Researcher: An aspartate sits on a strand at this site, amid small and nonpolar side chains. It belongs to a putative beta-lactamase-inhibitor-like, PepSY-like protein from Bacteroidota.

Target: MKFTMLFFVLALSSGYAQAQKLKESEVPAAVKSAFAKRFPAVKQATWSKENATAFEAEFAVNHLEQSANFDAAGTWLATETEIKKGDLPSAVQATLSKEFAGYKIEEAEKAETSTGVFYEVEVEKGKTTYEIQISPEGKVLSKKEEKEGAEKD

Starting nanobody: QVQLVESGGRLVQTGGSLRLSCAASGDTFNILTIGWFRQAPGKEREFVAAIRSNDGGTYYADSVAGRFTISRDNAKNTVALQMNSLKPEDTAIYYCAASVAPRGGPVQYYWGQGTQVTVSS

The two are predicted to dock like this:
Amino acid sequence: MKFTMLFFVLALSSGYAQAQKLKESEVPAAVKSAFAKRFPAVKQATWSKENATAFEAEFAVNHLEQSANFDAAGTWLATETEIKKGDLPSAVQATLSKEFAGYKIEEAEKAETSTGVFYEVEVEKGKTTYEIQISPEGKVLSKKEEKEGAEKD
Amino acid sequence: QVQLVESGGRLVQTGGSLRLSCAASGDTFNILTIGWFRQAPGKEREFVAAIRSNDGGTYYADSVAGRFTISRDNAKNTVALQMNSLKPEDTAIYYCAASVAPRGGPVQYYWGQGTQVTVSS
Repeated sequence: MKFTMLFFVLALSSGYAQAQKLKESEVPAAVKSAFAKRFPAVKQATWSKENATAFEAEFAVNHLEQSANFDAAGTWLATETEIKKGDLPSAVQATLSKEFAGYKIEEAEKAETSTGVFYEVEVEKGKTTYEIQISPEGKVLSKKEEKEGAEKD
Repeated sequence: QVQLVESGGRLVQTGGSLRLSCAASGDTFNILTIGWFRQAPGKEREFVAAIRSNDGGTYYADSVAGRFTISRDNAKNTVALQMNSLKPEDTAIYYCAASVAPRGGPVQYYWGQGTQVTVSS
């Protein structure tokens, strides 16, 4: 039986352990150009490469921490903005309360792509942590359990 | 879903040329970028070349720039990689890959099964 491995281009510190920090000179020119075009007011960003396909810029806009992901061709893949758990849509909060009862929300982000919006939520109960991607309407799009040891890799 | 099928990988001598092809099928409307990655034994998969869908721009890794050319076939769903002046370090499994923006959700990457390119001395 073949297992299809789903790669989330917008990984929230997933099973790839730690993103490789990049010097600006290691970032493809197409990526830097696309970033400058999309975020013209941003003067500094920290760059990393979280997987084989995506380059991530971390920066702040109006005191909100954001990240943006681009592929090596400079294609914008997503922008993620940290949000408070109270800012999650009510349908998302309802789904989390029902399907992850007893879990606390550790982290929430709003993700925007060219085709829409979704939310990335980390929930924790005891030693069990899930990374959840969920639509504004409350539909769970993916669920990935983080095992305690996986973060070391 | 998108399916990608590579063809054309084989053994060639140093200095030689080889053309790879990738056929894309399925829900190809939302492809953002399509191109090639490669993985040599013991190394991480690395970017080789890509075409952006929105403007047709082509992009290359520094290690292959000037030697490789990515192009689209006249059929919209086929992408080719012309590899010239091949070196032993070009030996790898070459993967066609596409990034897709599905309706409602994160960008997904789709991969072919790969085609072996071996460059001998």

Modeller: That is target D71, hydrogen bonded to binder T33. Both chains are numbered sequentially, without an antibody scheme. All structures and binding effects here come from computation, not experiment.

Researcher: Each round mutates the reference, the best nanobody so far. What does A101L do in CDR3, where alanine grazes target S114 and T115?

Modeller: It is strongly disfavored by the calculation, and no reliable pose emerges. Leucine may be too long to fit beside that loop.

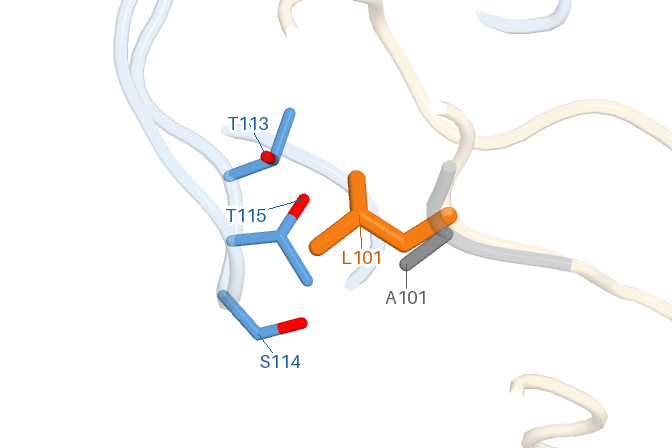
A101L overlaid on the earlier pose near T113, S114 and T115, with the old side chain gray, the new orange and target residues blue. Here and below, any dashes link polar atoms that lie close in one sampled model; only those that persist from model to model count as bonds in the text.

Researcher: And S99H? This CDR3 serine only brushes target D71 and L77.

Modeller: The variant is expected to be a stronger binder and becomes the reference. Histidine packs against target T53, D71 and L77 and hydrogen bonds to D71, probably filling spare room while giving the carboxylate a partner.

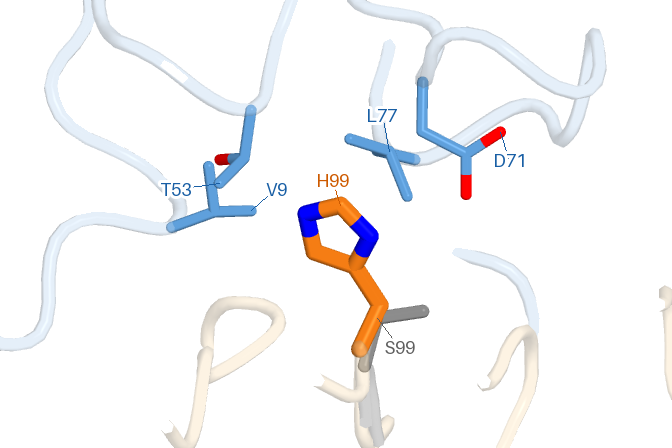
S99H with target T53, D71 and L77.

Researcher: What about Y109Q, where the CDR3 tyrosine rests on target T53?

Modeller: A much weaker binder is expected. Glutamine hydrogen bonds to target N51 and T53, but the pose moves and binder T33 loses its bond to target T75. The new bonds apparently fail to compensate.

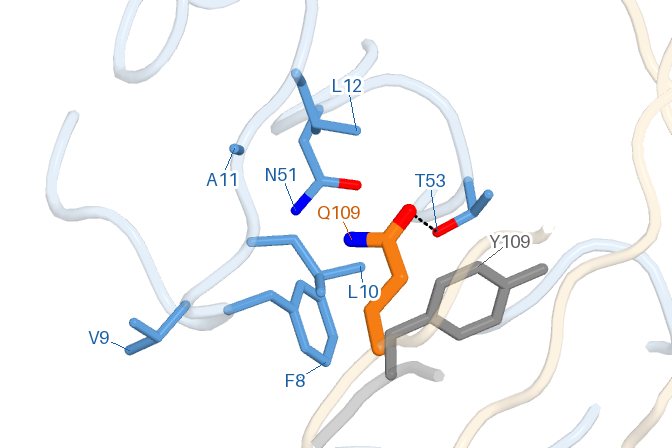
Y109Q with target L10, N51 and T53.

Researcher: Take N54A/G104Y/Y109V. N54 in CDR2 has no steady contact, G104 in CDR3 skims target T115 and L141, and Y109 lies against target T53.

Modeller: The calculation favors the trio, which carries forward. V109 packs against target L10, Y104 grazes target T115, and A54 stays clear. Nonpolar packing may help, but no single mutation can take the credit.

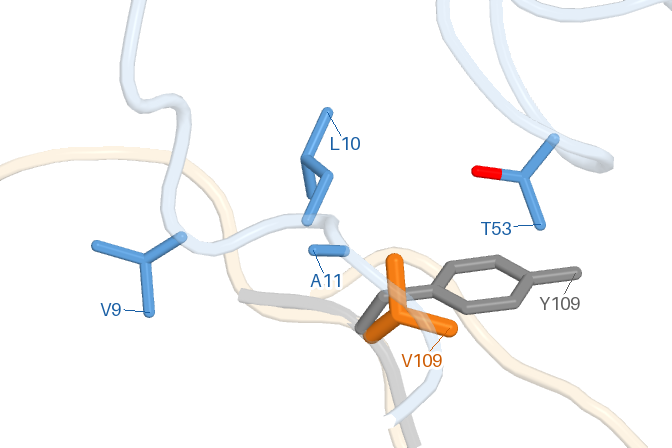
Y109V with target V9, L10 and T53.

Researcher: How does R103L fare? That CDR3 arginine makes slight contact with target T115.

Modeller: It is heavily disfavored by the calculation. Leucine hardly meets the target, and although binder Y104 gains packing, the hydrogen bonds from binder T33 to target T75 and binder H99 to target D71 disappear. The loop may settle differently without a polar residue here.

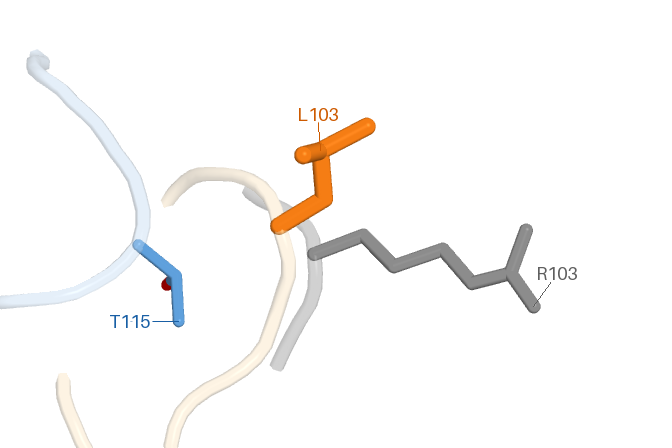
R103L beside target T115.

Researcher: Consider I34T/S53G/V109Y. Binder I34 and S53 lack steady contacts, while V109 touches target L10.

Modeller: This is expected to be a weaker binder. Tyrosine returns to target T53, and the other two still make no lasting contact. The contacts don't reveal which mutation is responsible.

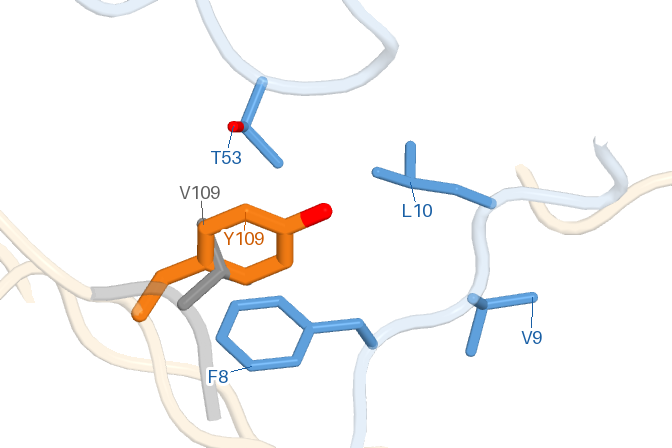
V109Y with target L10 and T53.

Researcher: What happens with P106W? The CDR3 proline nestles against target V9, F118 and Q133.

Modeller: The calculation disfavors it sharply. The nanobody adopts another pose, with tryptophan against target L6, Y16, A19 and E50. The original spot probably cannot hold so large a ring.

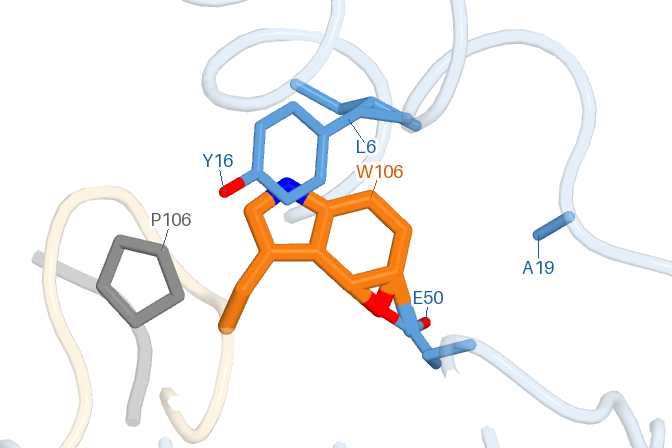
P106W with target L6, Y16, A19 and E50, the old binder overlaid on the new pose.

Researcher: And V107L, at the CDR3 valine that leans on target L77?

Modeller: Expect a weaker binder. Leucine still reaches L77, but binder P102 loses its backbone hydrogen bond to target T115. The extra length may nudge CDR3 out of place.

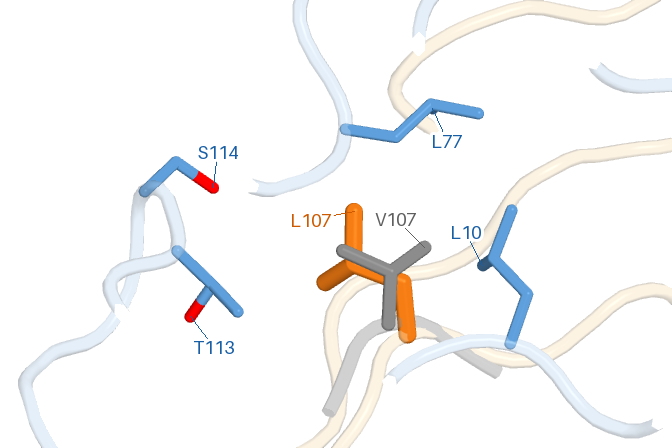
V107L with target L10, L77 and T113.

Researcher: Suppose that valine on target L77 becomes proline, V107P?

Modeller: The calculation is about neutral, so valine stays. Proline keeps the L77 contact, and binder Y104 gains packing on target L141. A compact nonpolar residue seems sufficient.

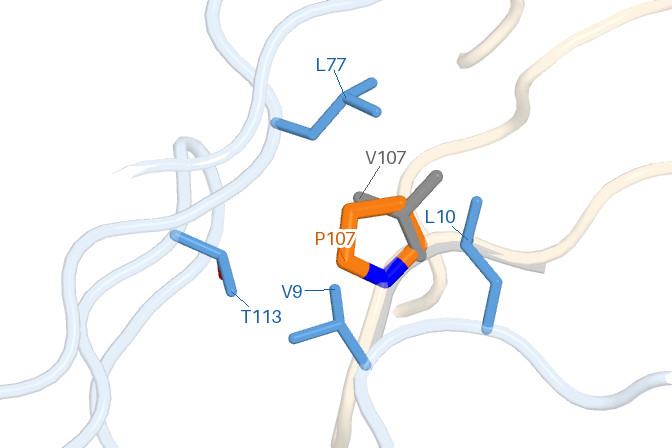
V107P with target L10, L77 and T113.

Researcher: What of Y59E/P102I/P106L? Y59 in CDR2 covers target A30 and A73, P102's backbone bonds to target T115, and P106 meets target V9, F118 and Q133.

Modeller: The set is expected to be a far weaker binder, with no dependable pose. Losing both prolines could loosen CDR3, and glutamate is a poor match for alanines, but these effects can't be separated.

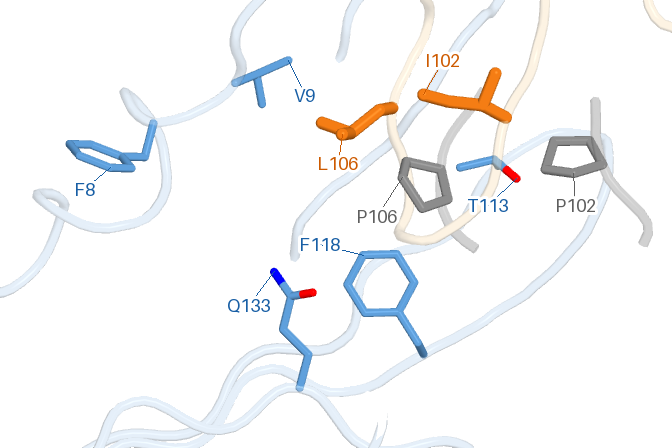
P106L and P102I with target T113, F118 and Q133.

Researcher: Then A101V/R103Q? Both old residues lightly touch target T115, and the alanine also brushes target S114.

Modeller: The pair is favored by the calculation and joins the reference. V101 packs against T115, Q103 hydrogen bonds to it through backbone, and binder Y104 settles on target L141. Valine may fit where leucine seemed too long, while glutamine keeps position 103 polar, though neither mutation is tested alone.

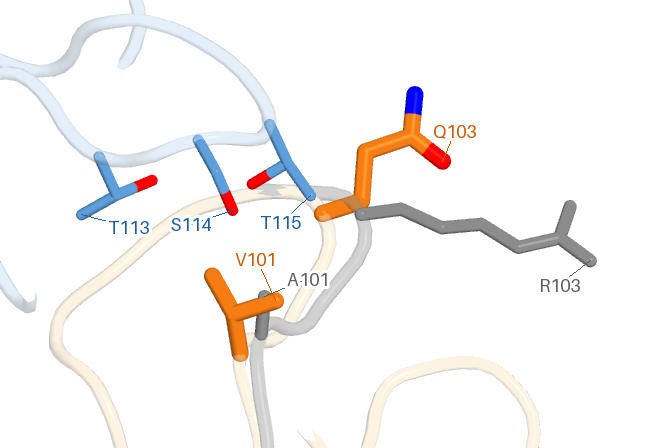
A101V and R103Q with target T113, S114 and T115.

Researcher: Does R52Q matter? This CDR2 arginine hydrogen bonds to the backbone of target A73 and lies against target T75.

Modeller: Predicted binding is essentially unchanged, and arginine remains. Glutamine preserves the A73 bond and adds one to T75, suggesting that a hydrogen bond donor matters more than charge.

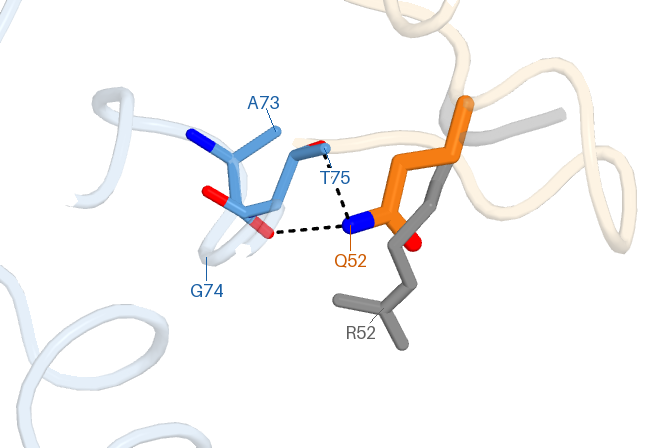
R52Q with target A73, G74 and T75.

Researcher: And Q108N, at a CDR3 position with no steady contact?

Modeller: It is neither favored nor disfavored, so glutamine stays. Asparagine merely grazes target V9, probably too little to matter.

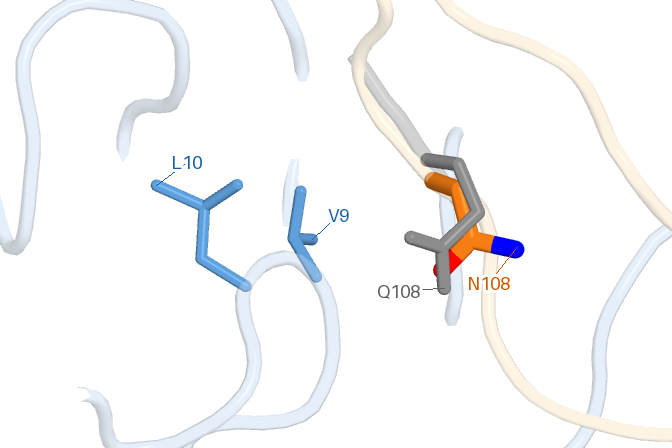
Q108N near target V9 and L10.

Researcher: How about Y59F/V101D/V107T? The old residues pack against target A30 and A73, T115, and L77, respectively.

Modeller: The calculation strongly disfavors this combination. F59 keeps its contacts, D101 hydrogen bonds to target S114 and T115, and T107 bonds to the backbone of target L77. Stripping water from the new polar groups may cost more than those bonds return.

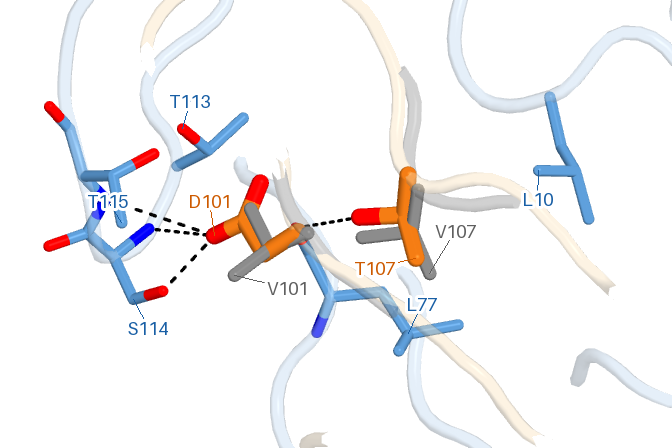
V101D and V107T with target L77, S114 and T115.

Researcher: What comes of A50V/R52Y in CDR2? A50 skims target A73, while R52 bonds to that residue's backbone and touches target T75.

Modeller: A much weaker binder is expected, and no pose is convincing. Either the added branching or the rigid ring could crowd this target loop.

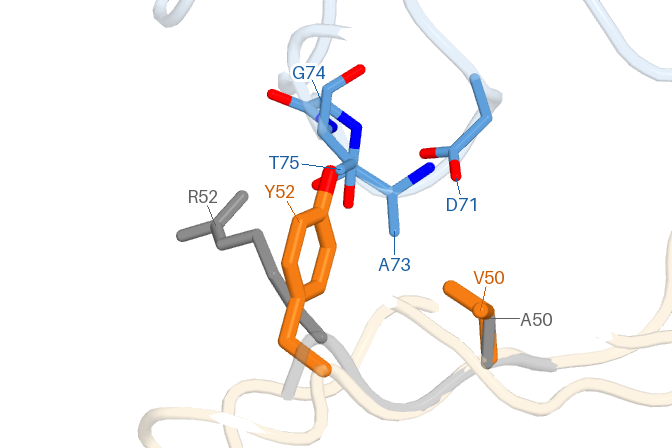
R52Y and A50V overlaid on the earlier pose near target D71, A73 and T75.

Researcher: And Y59I/G105R? Y59 rests on target A30 and A73, and G105 in CDR3 brushes target T113, F118 and L141.

Modeller: The pair is heavily disfavored by the calculation and yields no trustworthy pose. Arginine may not fit where glycine does, though losing the aromatic ring could also contribute.

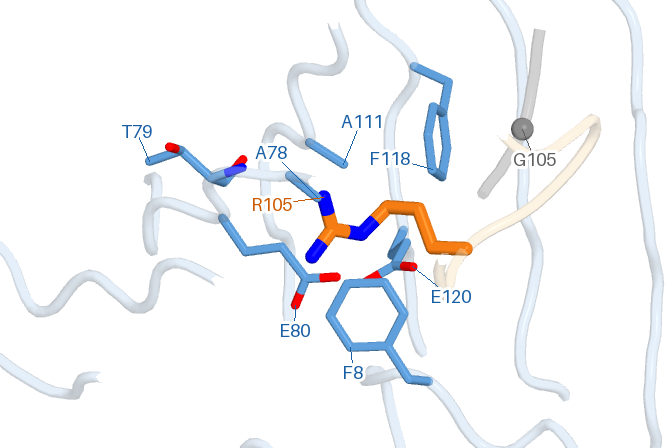
G105R overlaid on the earlier pose near target T79, E80, F118 and E120.

Researcher: What about P106T? The proline now sits against target F8, F118 and Q133.

Modeller: This is expected to be a far weaker binder. The pose shifts, and threonine hydrogen bonds to target E50 instead. Since even a small replacement loses the site, proline's shape and rigidity probably matter.

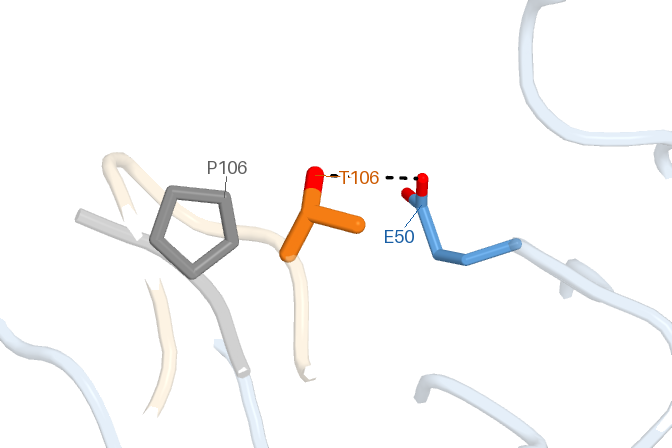
P106T with target E50, the old binder overlaid on the new pose.

Researcher: Take R52P/Y59R/Q108L. R52 holds the backbone of target A73 and touches target T75, Y59 covers target A30 and A73, and Q108 has no steady partner.

Modeller: The calculation disfavors it by a wide margin. R59 still reaches both alanines, but P52 and L108 make no steady contact. Proline cannot donate the lost hydrogen bond, which is one plausible cause.

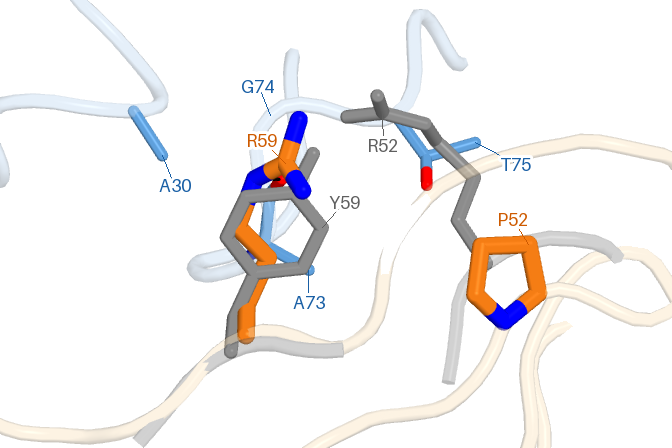
Y59R and R52P with target A30, A73 and T75.

Researcher: Which design comes out best overall?

Modeller: The one carrying N54A/S99H/A101V/R103Q/G104Y/Y109V. It is expected to be a much stronger binder than the start, and its interface is predicted with confidence.

Final nanobody: QVQLVESGGRLVQTGGSLRLSCAASGDTFNILTIGWFRQAPGKEREFVAAIRSADGGTYYADSVAGRFTISRDNAKNTVALQMNSLKPEDTAIYYCAAHVVPQYGPVQVYWGQGTQVTVSS

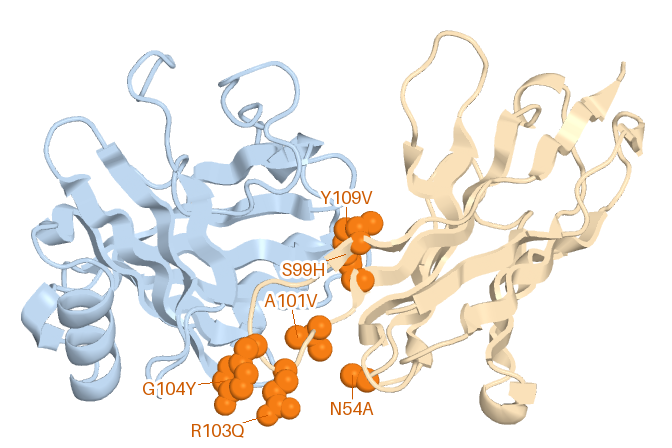
The final complex, target pale blue and binder pale orange, with side chains that differ from the start as orange spheres.

Researcher: So what does this target want from a binder?

Modeller: The predictions favor hydrogen bond partners for target D71, supplied by binder T33 and H99, and a donor at binder position 52 for the backbone of target A73. They favor proline at 106 against target F8, F118 and Q133, and a compact nonpolar residue at 107 on target L77. At target T115, the preferred design uses V101 for packing and P102 and Q103 for backbone bonds.

Around these, binder Y59 covers target A30 and A73, Y104 meets target P136 and L141, and V109 joins framework F37 and W111 on target T53. The predictions argue against leucine at 101, 103 or 107, glutamine at 109, replacing P106, and trading snug nonpolar packing for extra hydrogen bonds.